# Side-chain requirements for a nanobody against Immunity protein 51

The site on Immunity protein 51 from Actinokineospora iranica poses a problem of mixed chemistry. Clustered carboxylates, lysines, and aromatic and aliphatic side chains share one surface, and a binder must offset the cost of stripping water from any polar group it covers. The designs here are nanobodies. Every structure and outcome comes from computational prediction, and no binding has been measured.

Target sequence: MILNWPVLVFDFDLVPYVVHDQRYLVGIAESPETVDELVAVFDSEGNRFRVEFTGEIPGLIPEGGDAEELRGMVRQAVTRYPKEFTKVLQAAEIDTLPISDLVRLVCARIKV

Starting nanobody: QVQLQESGGGLVQAGSSLRLACAATGSDPEILAMGWYRQAPGKQRGMVAIIRLSGRTKYADSVKGRFTISRDNAKNTVYLQMNSLKPEDTATYYCHALVMFSEDGEVIRTKYWGQGTQVTVSS

Computed backbone of the complex, before any changes:
């Protein structure tokens, strides 16, 4: 499985992060306490990964699963943070875009 | 915009306790996490304790069992109860908040820092 950057990462609170490359991944997973809170990763094609350390270096390991899980997670994030997301992501976009387009859309609308 | 106001620092003897407070004010940001970092002279700023919106907490190993972080969500205020203080705990303590807001059709995650409060522990 080939990793396609950027990747969309969700933490335990369903807060999404956009990770543009390995350096950004090191930045968000720099501490063991933050790595344990990264619960889902989707690349730009909708393929699922998990974060795993080899020594002190975080990496993305392919994880099987249904790419449609992304749609559910985006919907849950919007439901949980409606003030922040209702003006940014529309229900029709979340419900109808192909998964890879949805990842790219969300990545384009989240800034760090 | 979020502003963080720390209070509760001071000079104490080793073995004493202190309680820090940090109040977050601002119009409508979603505060995802609040916490405390500390920096001693010549050292890098390091995490002390974090409490997330869910209530989940994290602590630096050096303070586990001695420090407790808590949050009053109604007041957007975080507290750090520091017990059994040691000279090694001497530092400037900075309140930290991770926030999320929307602007111009985008969601922005950013960090805010307080001005810092000095904690000095004499032997």

Numbering runs sequentially along each chain and follows no antibody scheme. Target residues are labelled as such, and all others belong to the binder. Each design is made from and compared with the current lead, initially the starting nanobody.

## CDR3 and the target's C-terminal region

The first design combines Pro29 to Ala, Met100 to Tyr and Arg109 to Pro, and scores far below the current lead. Met100 normally rests on target Tyr81, Glu84 and Phe85, while Arg109 shares a backbone hydrogen bond with target Lys111. Pro29 makes little contact. The variant has no reliable pose. Proline lacks a backbone NH and could disturb the pairing, although any of the replacements may contribute.

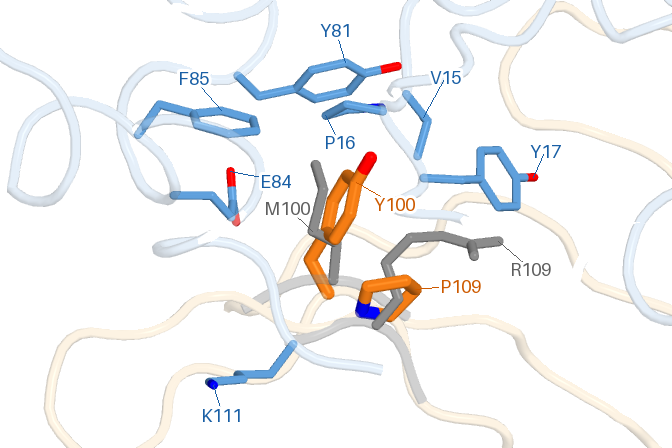
Met100 to Tyr and Arg109 to Pro, laid onto the earlier pose near target Tyr17, Tyr81, Phe85 and Lys111, with old side chains gray, new ones orange and target residues blue. In every panel, a dashed line is a polar contact in that particular model; the discussion ignores those that don't recur across predictions.

Lys58 to Arg, Phe101 to Glu and Val107 to Ala together rank far worse. Lys58 and Phe101 only graze the target, but Val107 lies against target Phe85 and Val88 and pairs its backbone with target Arg109 and Lys111. Alanine would cover less of that nonpolar surface, a plausible cost that cannot be checked because the model finds no dependable placement.

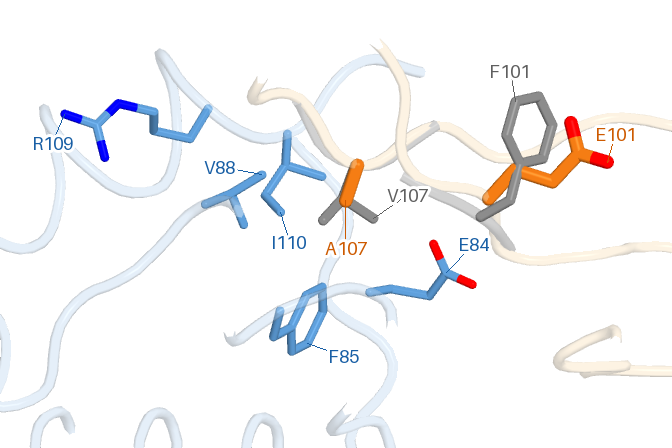
Val107 to Ala and Phe101 to Glu, with target Glu84, Phe85 and Val88.

## CDR2 and the acidic patch

Arg56 to Phe, made alone, is predicted to be harmful. The arginine lies along target Glu37 and forms a salt bridge with it. The new pose is uncertain, but a neutral ring cannot supply that charge pairing, which suggests that the position benefits from a cation.

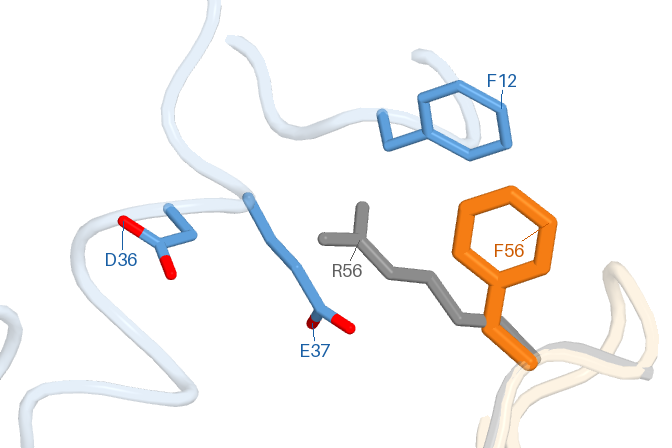
Arg56 to Phe, laid onto the earlier pose beside target Phe12, Asp36 and Glu37.

A design carrying Arg52 to Val and Arg109 to Glu underperforms severely in silico. Arg52 bridges target Asp11, Asp13 and Glu37, which a short hydrocarbon cannot do, and Glu109 would bring a carboxylate to where arginine meets target Tyr17. The complex is not predicted with confidence, and the two effects cannot be separated.

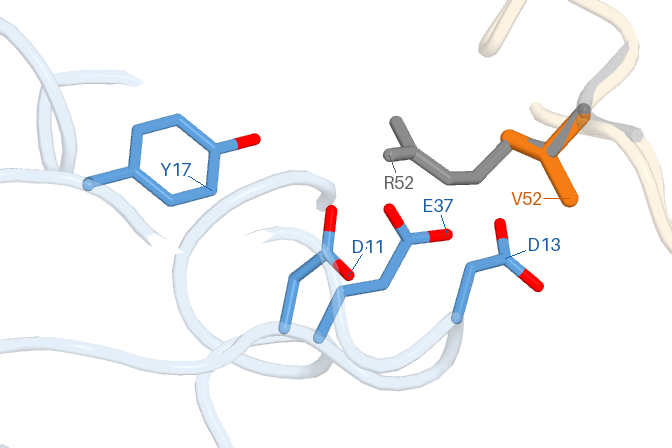
Arg52 to Val, laid onto the earlier pose among target Asp11, Asp13 and Glu37.

## The surface around target Tyr81 and Glu84

With Glu30 to Asp, Leu32 to Arg and Ser102 to Gly, the design ranks worse. In the current lead, Glu30 contacts target Tyr81 and Glu84, Leu32 covers target Val15 and Tyr81, and Ser102 touches target Glu84. Putting a charge on the nonpolar patch is one possible liability, though no trustworthy pose emerges to test the idea.

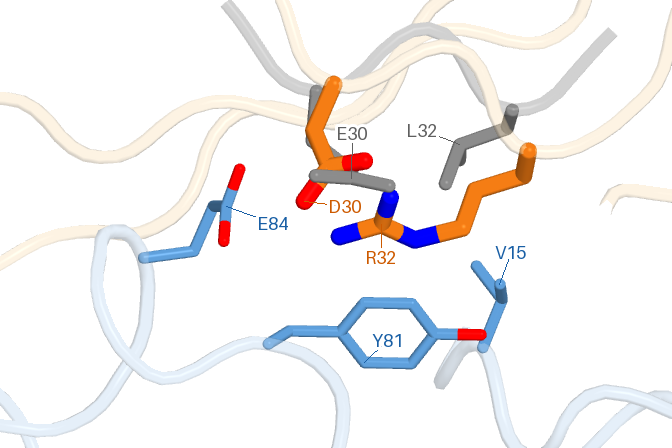
Leu32 to Arg and Glu30 to Asp, with target Val15, Tyr81 and Glu84.

Glu30 to Asp, now accompanied by Ser102 to Val and Gly105 to Lys, scores below the current lead and also leaves the pose unresolved. Aspartate shortens the reach toward target Tyr81 while keeping a negative charge near target Glu84. Valine removes the hydroxyl at 102, and lysine adds a cation where glycine skims target Lys87 and Arg109. Any of these could matter.

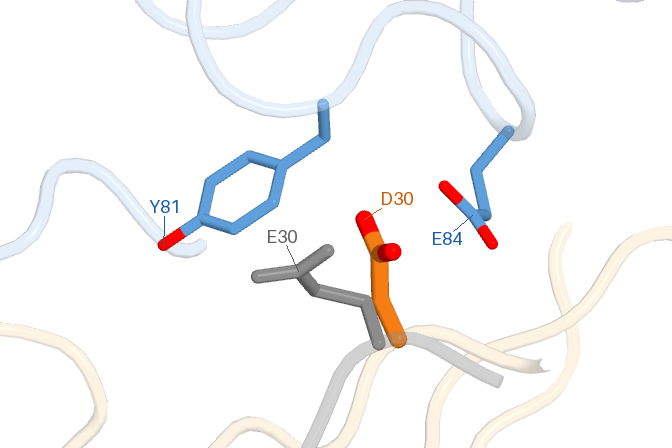
Glu30 to Asp beside target Tyr81 and Glu84.

The combination of Asp28 to Ala, Met100 to Ile and Ser102 to Thr is predicted to be damaging. Alanine cannot keep the salt bridge from Asp28 to target Lys83, and branched isoleucine may fit target Tyr81 and Phe85 less readily than flexible methionine. Without a credible pose, these remain conjectures, and the effect of threonine beside target Glu84 is unknown.

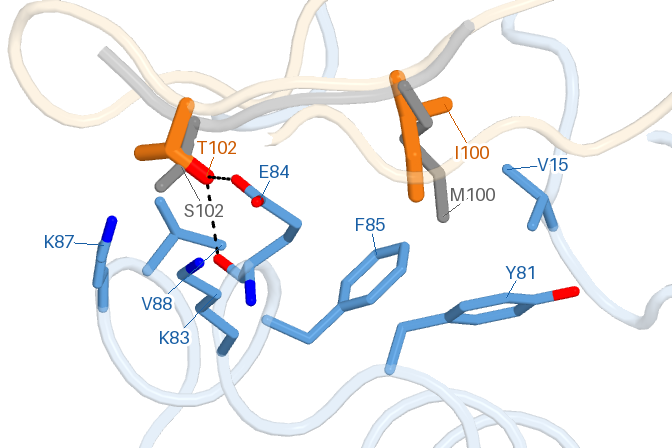
Met100 to Ile and Ser102 to Thr, with target Tyr81, Glu84 and Phe85.

## The backbone pairing at target Lys111

Ile108 to Leu underperforms in silico and yields no settled pose. Ile108 scarcely reaches target Lys111, so its contacts do not explain the result. One possibility is that a β-branched residue helps hold this stretch of CDR3 extended for backbone pairing.

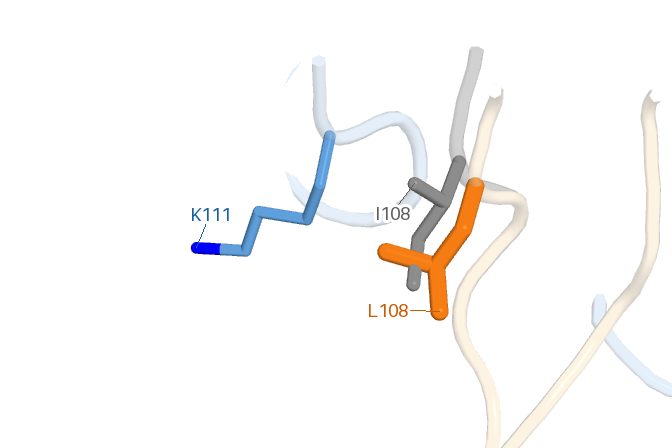
Ile108 to Leu beside target Lys111.

Arg109 to Leu scores above the current lead. Leucine retains the backbone hydrogen bond to target Lys111 and the contact with target Tyr17, and adds packing on target Val15 and Val112. Nearby, Leu98 meets target Tyr17 and Ile108 meets target Lys111, although Asp61 approaches the like-charged target Glu33. A compact aliphatic group appears to suit this nonpolar surface better than a long cation. This design becomes the current lead.

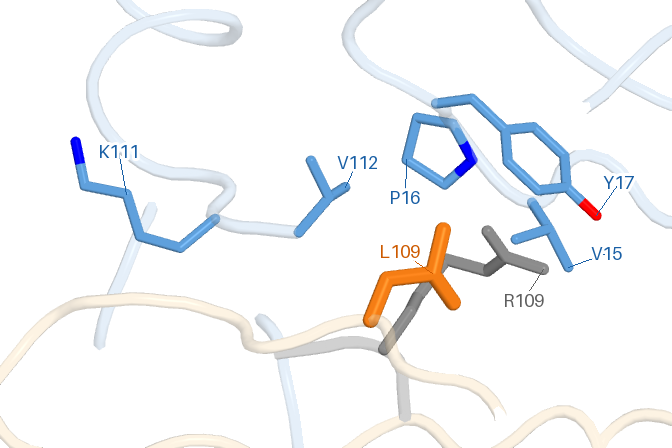
Arg109 to Leu among target Val15, Tyr17, Lys111 and Val112.

## Around target Asp13 and the Glu33 loop

Leu32 to Ile and Leu53 to Ile are jointly predicted to be helpful. Ile32 covers target Val15 and Tyr81 as leucine does, while Ile53 packs against target Asp13, where leucine has no consistent partner. Ala33 and Tyr37 now engage target Glu33, the latter through a hydrogen bond, and Met47 reaches target Pro32. Asp61 no longer crowds target Glu33, and Ile108 loses its contact. The altered branching may help seat the framework against this loop, and both replacements are carried forward.

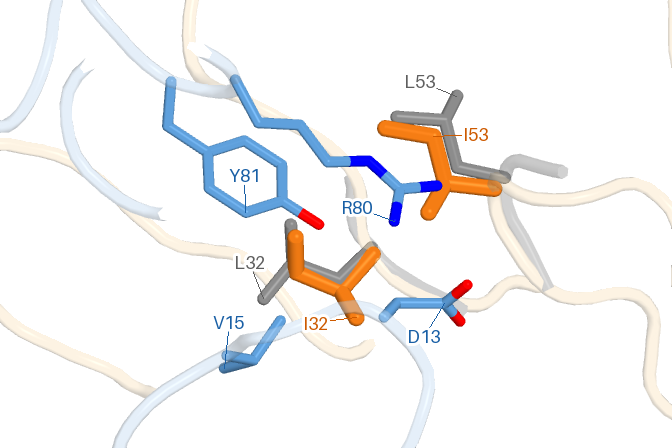
Leu32 to Ile and Leu53 to Ile, with target Asp13, Val15 and Tyr81.

His96 to Arg is predicted to be harmless, ranking about level with the current lead. Histidine hydrogen-bonds to target Glu33, whereas the longer arginine forms a salt bridge with target Glu30. Tyr37 switches partners in the same way, and the Ala33 and Met47 contacts lapse. One polar arrangement seems to substitute for another, and His96 is retained.

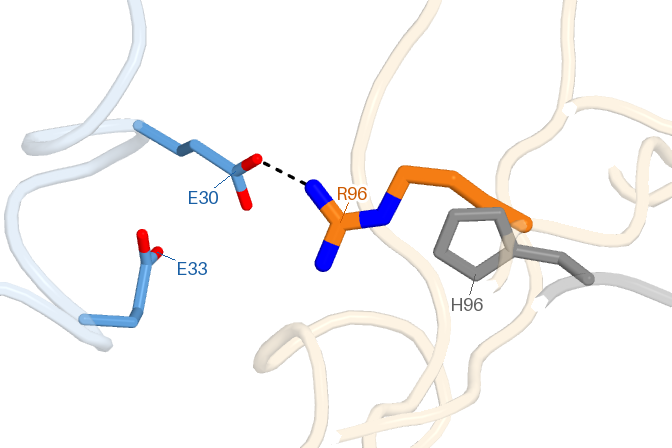
His96 to Arg near target Glu30 and Glu33.

## The three CDRs between target Glu37 and Glu84

Ile32 to Phe, Met100 to Leu and Phe101 to Leu together score far below the current lead. Leu100 keeps methionine's partners, Leu101 remains peripheral, and Phe32 adds target Thr34 to its contacts. Ser102 gains hydrogen bonding to target Glu84, but Ala33, Tyr37 and Met47 lose their contacts with target Pro32 and Glu33. The larger ring may prop the framework away from that loop, although it is not tested alone.

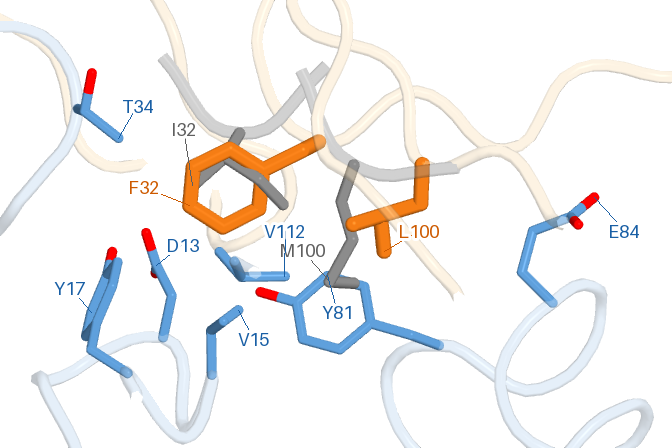
Met100 to Leu and Ile32 to Phe, with target Val15, Thr34, Tyr81 and Glu84.

The design with Ser54 to Asp, Arg56 to Lys and Phe101 to Val ranks far worse. The pose shifts: Asp54 pairs with target Arg80 in place of serine's hydrogen bond to target Asp13, and Lys56 sits near that same arginine, without the former salt bridge to target Glu37. Arg52 also nears target Arg80, Asp28 loses target Lys83, and Val101 stays marginal. A new carboxylate facing the acidic patch may drive the rearrangement.

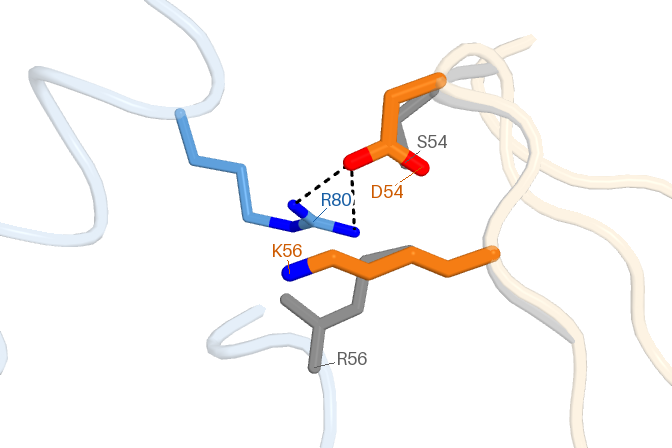
Arg56 to Lys and Ser54 to Asp near target Arg80, with the old binder laid onto the new pose.

Glu30 to Asn with Ile32 to Leu underperforms in silico. Asparagine removes the like-charge pairing with target Glu84, but the backbone hydrogen bond to that residue and the packing on target Tyr81 go too. Leu32 has the same partners as isoleucine, yet the Ala33, Tyr37 and Met47 contacts disappear. Relieving an apparent repulsion seems insufficient to offset these losses.

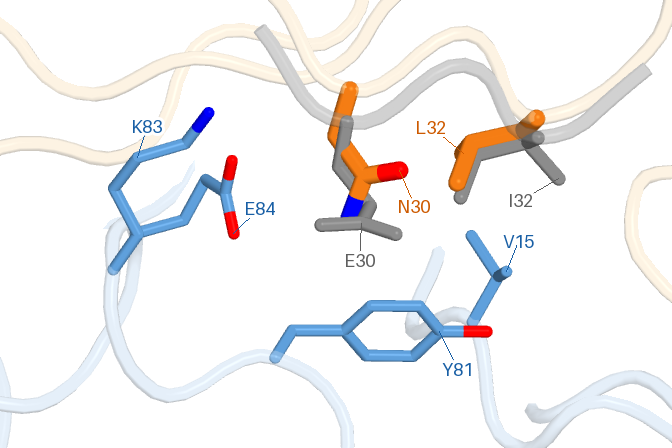
Glu30 to Asn and Ile32 to Leu, with target Val15, Tyr81 and Glu84.

Arg56 to Lys, Ser102 to Thr and Gly105 to Ala together are predicted to be advantageous. Lys56 keeps the salt bridge to target Glu37 and packs on it, giving up arginine's contact with target Phe12. Thr102 adds a hydrogen bond to the backbone of target Glu84, while Ala105 only brushes target Lys87 and Val88. Glu30 gains a salt bridge to target Lys83, though Ile32 leaves target Tyr81. Lys56 and Thr102 each occur in an earlier, lower-ranked combination, so their value may depend on the accompanying replacements. All three enter the current lead.

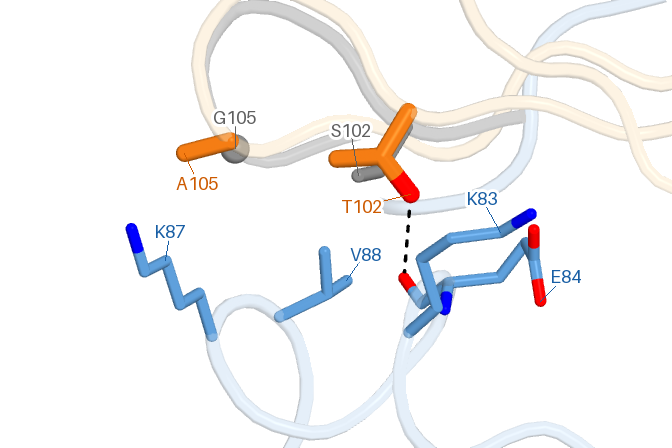
Ser102 to Thr and Gly105 to Ala, with target Glu84, Lys87 and Val88.

## Contacts near target Ser31, Tyr17 and Asp11

Replacing the binder's own Lys111 with Asn is predicted to be highly damaging. Lysine hydrogen-bonds to target Ser31, whereas asparagine makes only a glancing contact with target Glu33. Ala33 and Tyr37 lose their packing on that glutamate, and Glu30 loses its salt bridge. The length of lysine, and perhaps its charge, appears to help secure this acidic loop.

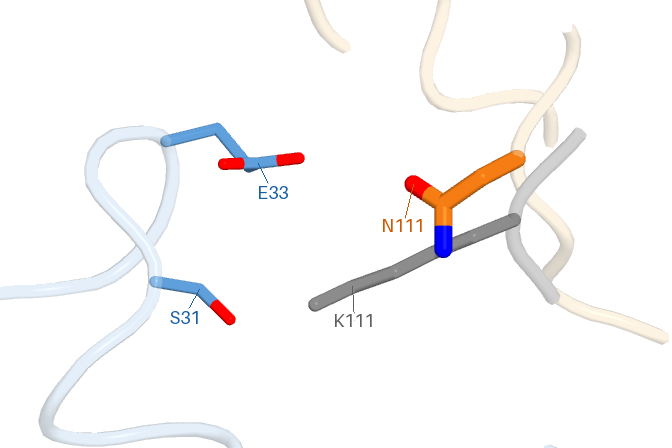
Binder Lys111 to Asn, with target Ser31 and Glu33.

Leu109 to Phe scores far below the current lead. The ring preserves packing on target Val15 and Tyr17, adds target Ile110, and leaves the backbone bond intact. Farther away, however, Asp28 loses its packing and Glu30 its salt bridge with target Lys83, and Ala33 leaves target Glu33. The local contacts do not account for so large a drop, but extra bulk may disturb how the whole binder sits.

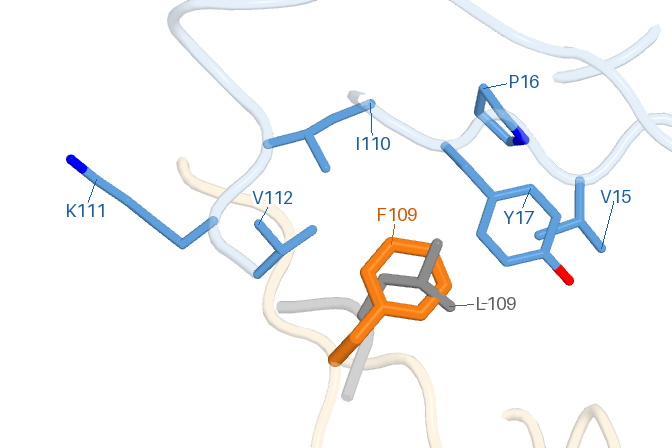
Leu109 to Phe among target Val15, Tyr17, Ile110 and Lys111.

Arg52 to Lys ranks far worse despite conserving charge. Lysine still pairs with target Asp11 and Glu37, but loses the salt bridge to target Asp13 and the hydrogen bond to the backbone of target Glu33. The packing of Tyr37 and His96 on target Glu33 also disappears. The broad guanidinium group can donate hydrogen bonds across a span that a single ammonium group probably cannot cover.

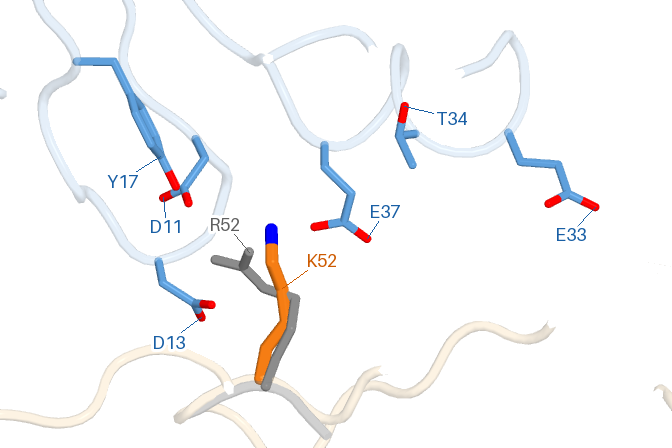
Arg52 to Lys among target Asp11, Asp13, Glu33 and Glu37.

Ile32 to Val, Ala105 to Leu and Leu109 to Tyr together underperform by a wide margin in silico, and the binder cannot be placed reliably. Valine trims a side chain resting on target Val15, and leucine enlarges one near target Lys87 and Val88. Tyrosine puts a ring beside target Tyr17, so the outcome agrees with the phenylalanine result without isolating its cause.

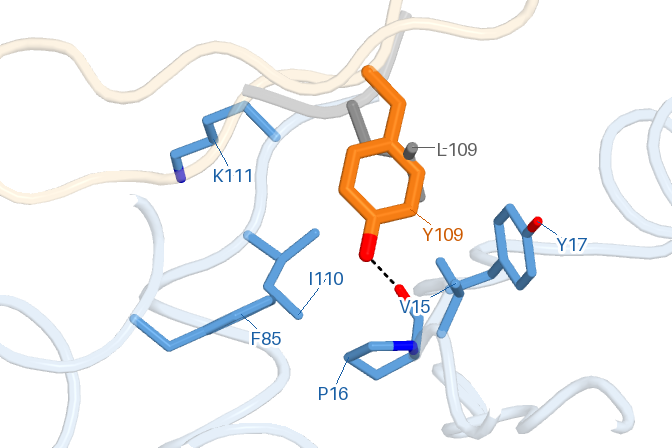
Leu109 to Tyr, with target Val15, Tyr17, Phe85 and Lys111.

## What the predictions favor at this site

The best design carries Leu32 to Ile, Leu53 to Ile, Arg56 to Lys, Ser102 to Thr, Gly105 to Ala and Arg109 to Leu. It ranks far better than the starting nanobody, and its interface is predicted with confidence.

Final nanobody: QVQLQESGGGLVQAGSSLRLACAATGSDPEIIAMGWYRQAPGKQRGMVAIIRISGKTKYADSVKGRFTISRDNAKNTVYLQMNSLKPEDTATYYCHALVMFTEDAEVILTKYWGQGTQVTVSS

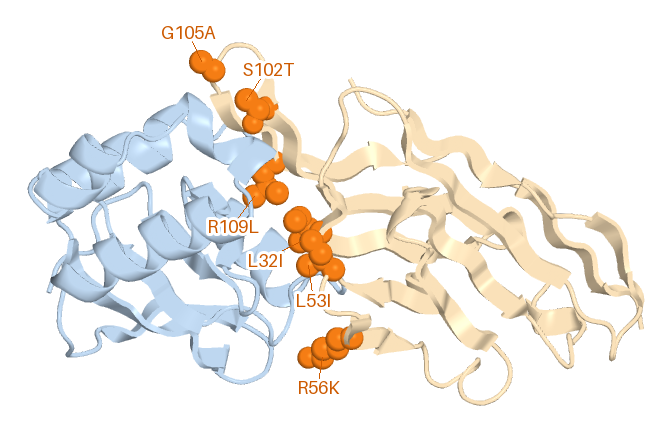
The final complex, with the target pale blue, the binder pale orange and side chains that differ from the start as orange spheres.

At the acidic patch, the predictions favor arginine specifically at 52 and a cation at 56, with Lys58 also pairing with target Glu37. The loop around target Glu33 is met by Tyr37, Met47, His96 and Lys111, and several lower-ranked designs loosen their hold on it. Arginine is tolerated at 96.

Along the target's C-terminal segment, the models favor backbone pairing through Val107 and Leu109, with isoleucine between them. Position 109 does best with a medium-sized aliphatic side chain against target Val15 and Tyr17. Evidence is less direct for Ile32 on target Val15, Ile53 on target Asp13, Met100 on target Tyr81 and Phe85, Thr102 at target Glu84, and the acids at 28 and 30 facing target Lys83, since these are only varied in combinations.

The predictions argue against aromatic rings at 56 and 109, lysine at 52, leucine at 108 and asparagine at 111, and more tentatively against a large ring at 32 or an acid at 54. Overall, they favor closely fitted aliphatic packing that leaves the surrounding polar contacts in place.